# Side-chain changes in a minibinder against an AIG2-like protein

Target, a gamma-glutamylcyclotransferase AIG2-like domain-containing protein from Alphaproteobacteria: MAKGSTDRVRISPDLADLASSGKLVAYFGYGSLVNRATHRTEIVHAVPARLRGWRRIWRPRPDMPGFPAALLSVRRDPDAICDGLLVFDRAENLAAVDEREARYRRLPVEIEALETEEPVPSGVPVYVYEADPDIPHHPEPPKILRSYLDAVLQGFLAEHGEDGMRRFIEETEGFDTPLHDDRHAPLYPRAVMLNGHERSLFATALEMRVAAVTADPHPPKL

Starting minibinder, 65 residues: GITDEALRKFVEELEREYDEVRVNYRSKDYAIIRVRKGDDEDVYMFKYEGGRFSEIANLNEVFNH

Predicted starting complex, target first:
Amino acid sequence: MAKGSTDRVRISPDLADLASSGKLVAYFGYGSLVNRATHRTEIVHAVPARLRGWRRIWRPRPDMPGFPAALLSVRRDPDAICDGLLVFDRAENLAAVDEREARYRRLPVEIEALETEEPVPSGVPVYVYEADPDIPHHPEPPKILRSYLDAVLQGFLAEHGEDGMRRFIEETEGFDTPLHDDRHAPLYPRAVMLNGHERSLFATALEMRVAAVTADPHPPKL
Amino acid sequence: GITDEALRKFVEELEREYDEVRVNYRSKDYAIIRVRKGDDEDVYMFKYEGGRFSEIANLNEVFNH
């Protein structure tokens, strides 16, 4: 883990200078990366963004034989627009980001596919991470970890507002995947704490979308 | 599969190495255990077979989206 998550997201030296010297890269986050508290590198800058031509999807987690977890990914879809966070990082940090995304392939993204309120400096490579489609999945049906989903929803609420959080739920494929309620003993290592408002808001939004909860008969704790 | 006695003994072994040990999930043949030593925390997955536990993953390295 990078040091303290909230205090580590800060504005650093001029983006234009880093871009012109070839020291700036960007990557598009669409899951937990949207929550700045989960970042493990000291990033340069981050802005809410949308990525055309990609659709967010729940996929079975490979290489986890002890629990059939789900993880977020994307797939190409020319009719889709995916909400997320455009993260600007120093080029020297990209290897550490790749380690964070070990089950993913790093793919280039055309700047013209991005919608942001802030201009992206020219000449900056932009990437997205797609889960490797060739890795075999667990034989049992996947389950979404509640601790992981909490972090993702909290990020979307912060960066895209309540409407953006609802769009995440409505537009992400595979939300018929059941939840595993692990809030009390998180399996997700960067689990977050939700306040009462967040818990109520997320519960209401998920009731309108979610297939029946399986495997864990307990209601969400707290 | 994992028995309560086998898991308790394994936790006792881990407690010789770590400051805190907490079993966050168990199934028939697997356990997911959070450990802390000083300021460092890890979440490991262990497989139980042949009467023994073996580490098969560090989940800090797995859930990195």
């Amino acid at each position: 883990m990078a040091k303290g998550s909230t205090d580590r997201v800060r504005i650093s030296p001029d983006l234009a200078d880093l871009a012109s010297s070839g020291k700036l890269v960007a990557y598009f986050g669409y899951g937990s990366l949207v929550n700045r508290a989960t970042h493990r590198t000291e990033i340069v800058h981050a802005v809410p963004a949308r990525l055309r031509g990609w659709r967010r999807i729940w996929r079975p987690r490979p290489d986890m034989p002890g629990f059939p977890a789900a993880l977020l990914s994307v797939r190409r879809d020319p009719d889709a627009i995916c909400d997320g966070l455009l993260v600007f990082d120093r080029a020297e940090n990209l290897a550490a980001v790749d380690e964070r995304e070990a089950r993913y392939r790093r793919l280039p993204v055309e700047i013209e596919a991005l919608e942001t309120e802030e201009p992206v400096p020219s000449g900056v490579p932009v990437y997205v991470y797609e889960a490797d489609p060739d890795i075999p999945h667990h034989p049992e049906p996947p389950k979404i970890l509640r601790s992981y989903l909490d972090a993702v929803l909290q990020g979307f609420l912060a960066e895209h507002g309540e409407d953006g959080m609802r769009r995440f739920i409505e537009e992400t494929e595979g939300f018929d995947t059941p939840l595993h309620d692990d809030r009390h003993a998180p399996l997700y290592p960067r689990a977050v704490m939700l306040n009462g408002h967040e818990r109520s808001l997320f519960a209401t939004a998920l009731e309108m979308r979610v297939a029946a909860v399986t495997a864990d008969p307990h209601p969400p704790k707290l | 599969g994992i028995t309560d006695e086998a898991l308790r003994k394994f936790v006792e072994e881990l407690e010789r190495e770590y400051d805190e040990v907490r079993v966050n999930y168990r199934s028939k043949d697997y356990a997911i255990i959070r450990v802390r030593k000083g300021d460092d925390e890890d979440v490991y997955m262990f497989k139980y077979e042949g009467g023994r536990f073996s580490e098969i993953a560090n989940l800090n390295e797995v859930f990195n989206h």

The site consists mostly of target loops. Met64 to Phe67 and Ala185 to Pro189 offer largely nonpolar surface, while Gly29 to Leu33, Arg100 to Tyr104, Tyr129 and Tyr148 mix aromatic rings with polar groups. Target Arg40 and Arg190 add positive charge.

All structures and effects on binding are computed, not measured, and reflect how a structure prediction model rates the interface. Each step changes the reference, the best design so far.

## 1. Isoleucine in place of Tyr25, glutamine in place of Tyr30

Together these changes are predicted to be harmless but no improvement, so the start remains the reference. Binder Tyr25 lies against target Phe67, His180 and Leu187, and binder Tyr30 against Pro65 and Gly66. Afterwards Ile25 meets target Pro219 and Gln30 has no stable partner. The binder shifts, bringing its Arg26 to target His184, Ala185 and Leu187, which may offset the losses.

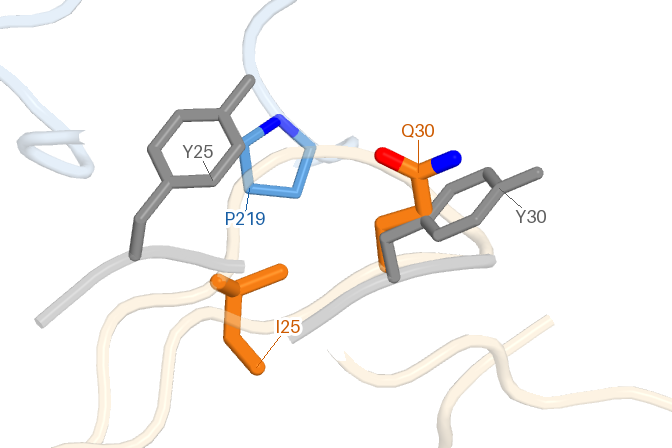
Isoleucine and glutamine in place of binder Tyr25 and Tyr30, with the old binder overlaid on the new pose, old side chains gray, new ones orange and target Pro219 blue. In every panel, a dashed line is a polar contact in that particular model; the text follows the consensus of the predictions, so the two can differ.

## 2. Tyrosine in place of His65

This variant is predicted to bind more tightly and becomes the reference. The binder's C-terminal histidine touches target Tyr30, Leu72 and Tyr104, and its backbone hydrogen-bonds to Ser32. Tyrosine trades target Leu72 for Leu33, Glu101 and Tyr129, and forms backbone-to-backbone hydrogen bonds with Gly31, Ser32 and Leu33. The larger ring probably fills this aromatic pocket better.

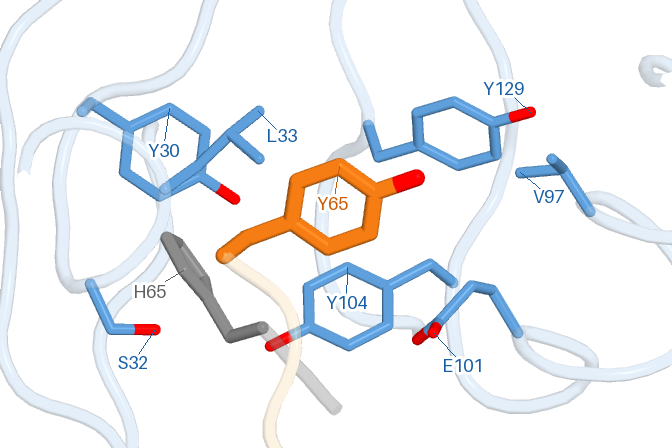
Tyrosine in place of His65, with target Tyr30, Leu33, Glu101, Tyr104 and Tyr129.

## 3. Leucine in place of Tyr25

The change is computed to be unfavorable and is dropped. On the binder's first strand, either side chain rests against target Phe67 and Leu187, so the contacts alone do not explain the decline.

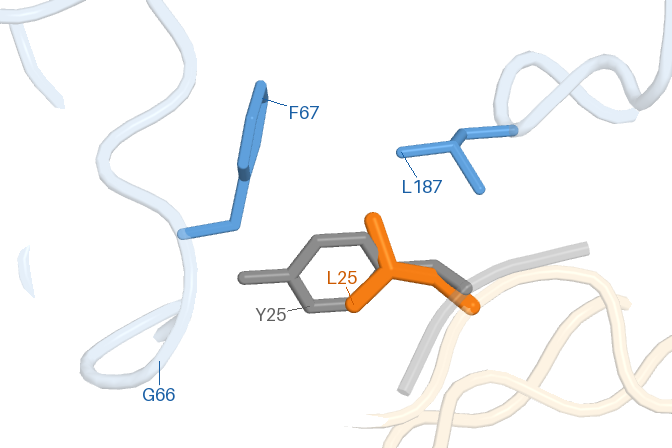
Leucine in place of Tyr25, with target Gly66, Phe67 and Leu187.

## 4. Glutamine in place of Ile32

Glutamine is predicted to impair binding severely, and isoleucine stays. Ile32, on the binder's second strand, sits against target Leu187, whereas the variant cannot be placed reliably. A polar amide is probably a poor partner for that hydrocarbon side chain.

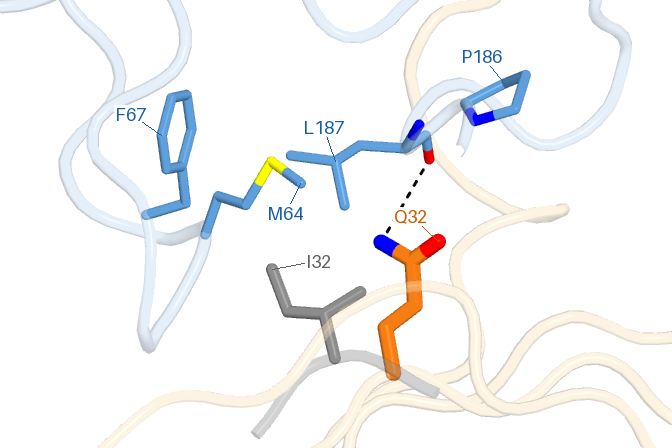
Glutamine in place of Ile32, with target Met64, Phe67, Pro186 and Leu187.

## 5. Aspartate in place of Leu59

This design scores far below the reference and is set aside. Leu59, in the binder's C-terminal loop, touches target Met64 and Pro189; with aspartate, the binding mode becomes uncertain. Burying a charge against these nonpolar residues would likely be costly.

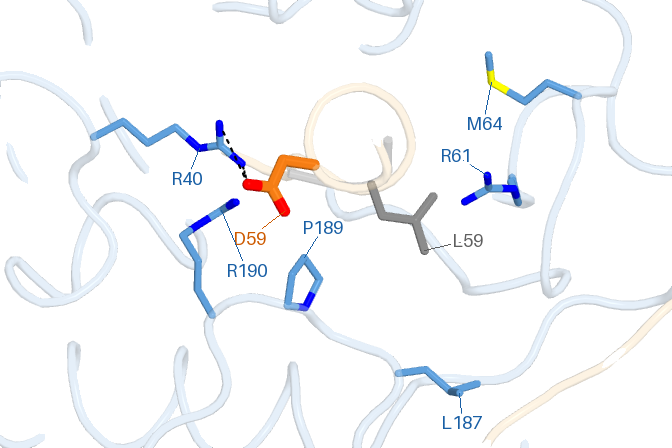
Aspartate in place of Leu59, with target Arg40, Met64, Pro189 and Arg190.

## 6. Leucine in place of Glu61

The change is computed to be neutral and is not kept. This binder loop glutamate only grazes target Arg40, Arg100 and Glu101, and leucine just brushes the two arginines. Neither seems engaged enough to matter much.

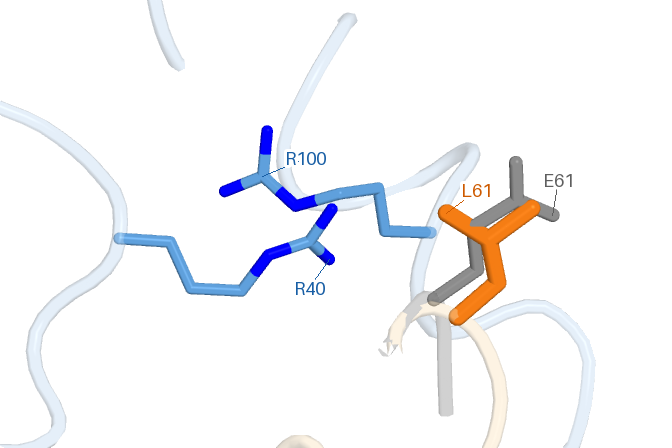
Leucine in place of Glu61, with target Arg40 and Arg100.

## 7. Lysine in place of Ile32

Lysine is predicted to be very harmful, so the reference holds. Isoleucine's contact with target Leu187 gives way to a complex with no dependable arrangement. As with glutamine, the result suggests that this position needs a nonpolar side chain.

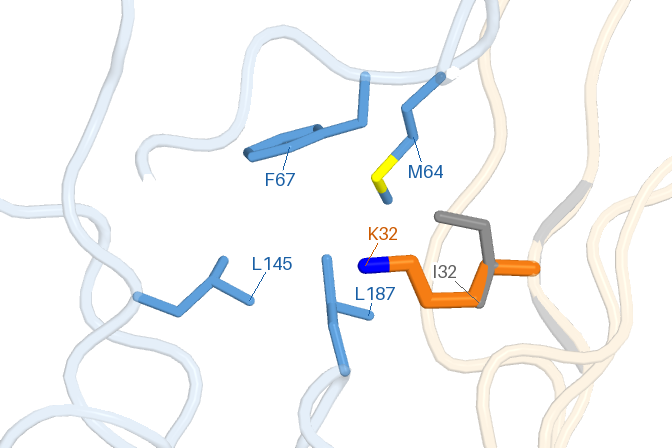
Lysine in place of Ile32, overlaid on the earlier pose, with target Met64, Phe67, Leu145 and Leu187.

## 8. Aspartate in place of Val43, leucine in place of Tyr65

The double variant is predicted to bind much more weakly and is discarded. Val43, on the binder's third strand, leans on target Pro189, which aspartate hardly reaches. Leucine keeps only target Tyr104 among tyrosine's packing partners, plus a backbone hydrogen bond to Ser32. Binder Arg34 also loses hydrogen bonds to the backbone of target Pro186 and Tyr188. Both changes plausibly cost packing, but their effects cannot be separated.

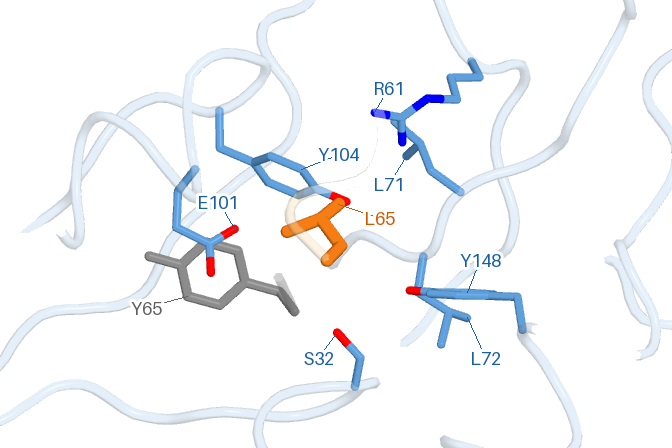
Leucine in place of Tyr65, with target Ser32, Leu72, Glu101, Tyr104 and Tyr148.

## 9. Threonine in place of Tyr30

Threonine scores below the reference and is not adopted. From the binder's second strand, tyrosine covers target Pro65 and Gly66, while threonine makes no lasting contact. Proline and glycine offer a good surface for a flat ring, and threonine is probably too short to reach it.

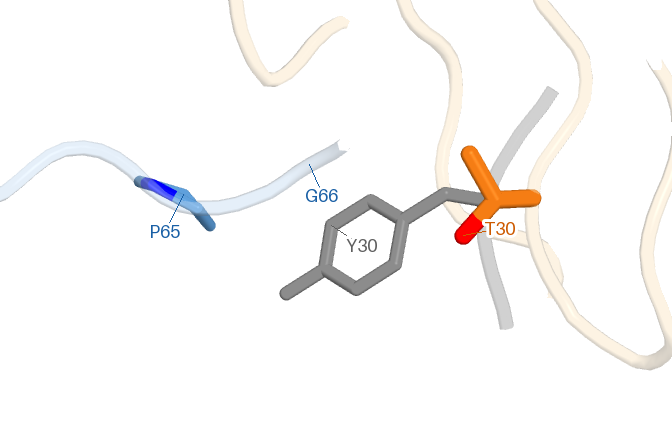
Threonine in place of binder Tyr30, with target Pro65 and Gly66.

## 10. Leucine in place of Asn64

Predicted binding is about the same, and asparagine remains. This binder loop residue both touches and hydrogen-bonds to target Glu101. Leucine retains only the packing, which suggests that the bond adds little or that nonpolar contact makes up for it.

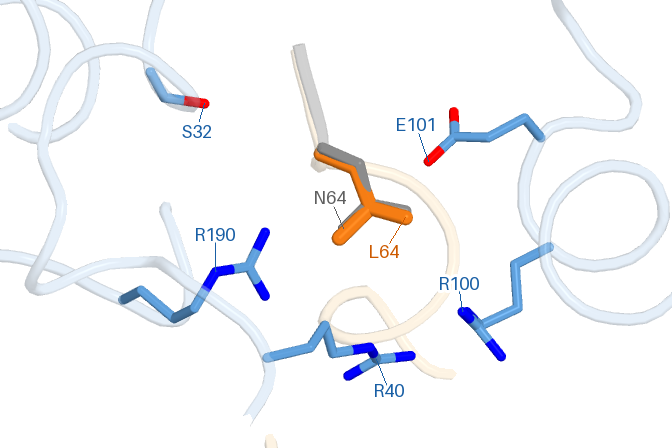
Leucine in place of Asn64, with target Ser32, Arg40, Arg100, Glu101 and Arg190.

## 11. Leucine in place of Tyr44, lysine in place of Glu61

The pair is predicted to improve binding, and both changes enter the reference. Position 44, on the binder's third strand, has no consistent target contact before or after. Lys61 skims target Arg100 and Arg103, much as glutamate skims Arg40, Arg100 and Glu101. Elsewhere, binder Val62 gains contact with target Met64, and binder Asn64 with target Tyr104, while hydrogen bonds from binder Arg34 to target Pro189 and binder Asn60 to target Arg190 disappear. The benefit may be indirect, and neither change can be credited alone.

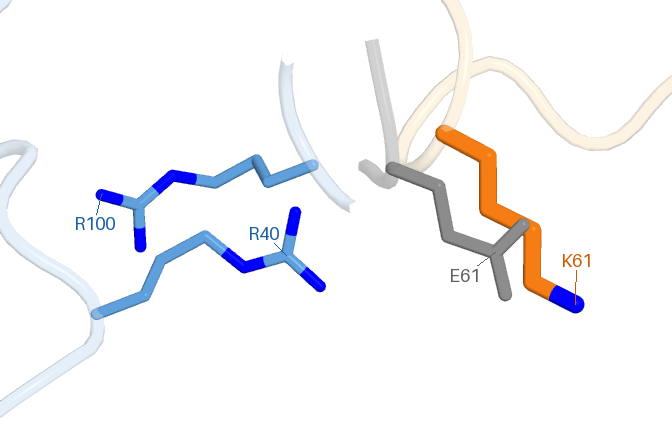
Lysine in place of Glu61, with target Arg40 and Arg100.

## 12. Histidine in place of Tyr65

Restoring histidine is predicted to impair binding, so tyrosine is retained. Histidine still touches target Tyr30 and Tyr104 and hydrogen-bonds to Glu101, but gives up Gly29, Leu33 and Tyr129. This again points to the value of a well-filled pocket.

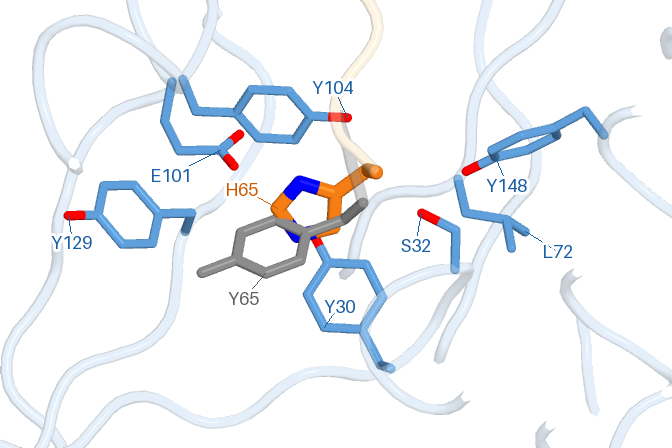
Histidine in place of Tyr65, with target Tyr30, Glu101, Tyr104, Tyr129 and Tyr148.

## 13. Arginine in place of Leu59

Arginine is computed to be strongly unfavorable and is rejected. Where leucine nestles against target Met64 and Pro189, arginine leaves the binder without a convincing placement. The patch appears to tolerate neither sign of charge.

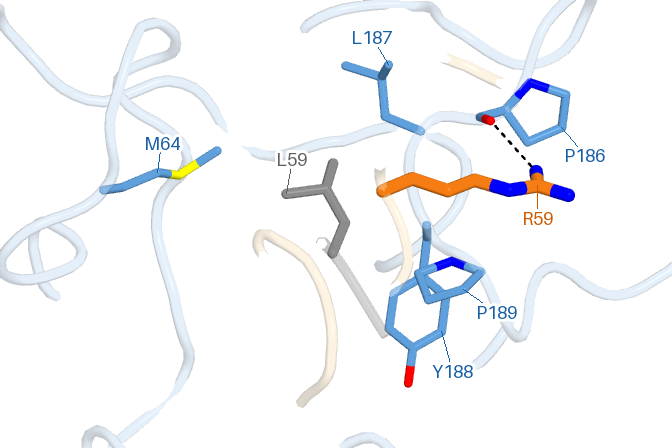
Arginine in place of Leu59, with target Met64, Leu187, Tyr188 and Pro189.

## 14. Isoleucine in place of Leu59

The variant scores far below the reference, which keeps leucine. Isoleucine holds on to target Pro189 but loses Met64. Binder Val62 also parts from target Met64, and binder Tyr25 from target Leu187. Since the isomers are similarly hydrophobic, shape probably matters too: isoleucine branches closer to the backbone.

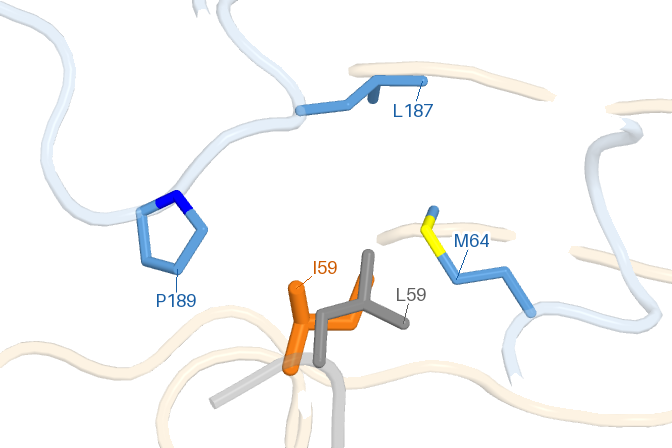
Isoleucine in place of Leu59, with target Met64, Leu187 and Pro189.

## 15. Aspartate in place of Asn60, histidine in place of Tyr65

This combination is predicted to be harmful and is not carried forward. Binder loop residue Asn60 touches target Pro189 and hydrogen-bonds through its backbone to Arg40. Aspartate keeps the proline contact and forms salt bridges with target Arg40 and Arg190, but histidine retains only target Tyr30. Histidine alone is unfavorable in step 12, and the salt bridges apparently do not make up for it.

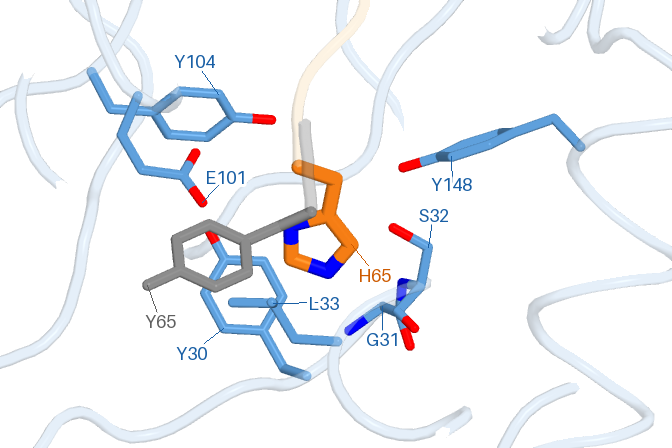
Histidine in place of Tyr65, with target Tyr30, Leu33, Glu101, Tyr104 and Tyr148.

## The final design and what the target favors

The best design overall comes from step 11 and scores far above the start, with a confidently predicted interface. It carries leucine in place of Tyr44, lysine in place of Glu61 and tyrosine in place of His65.

Final sequence: GITDEALRKFVEELEREYDEVRVNYRSKDYAIIRVRKGDDEDVLMFKYEGGRFSEIANLNKVFNY

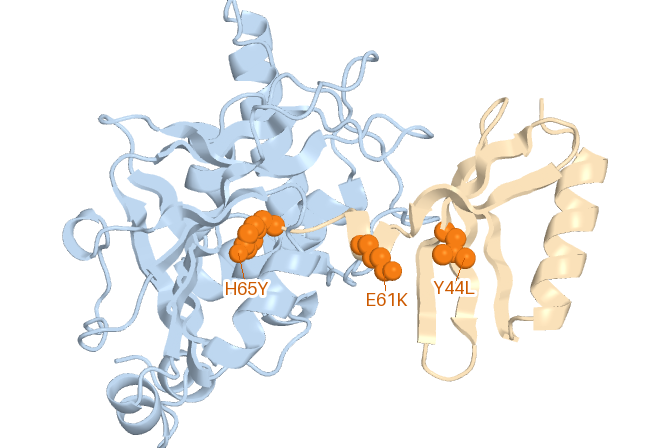
The final complex, with the target pale blue, the binder pale orange and side chains that differ from the start as orange spheres.

The predictions favor a large aromatic ring at binder position 65, where tyrosine sits among target Tyr30, Leu33, Tyr104 and Tyr129. They also favor leucine at 59, spanning target Met64 and Pro189, and a nonpolar side chain such as isoleucine at 32, against target Leu187. In this pose, tyrosines are preferred at binder positions 25 and 30, along target Pro65 to Phe67. Binder Phe63 lies against target Met64, Tyr188 and Pro189, among others, but is never varied.

Binder positions 61 and 64 appear more tolerant. The changes to avoid, by these predictions, are polar or charged residues at 32, charge or altered branching at 59, and smaller side chains at 65.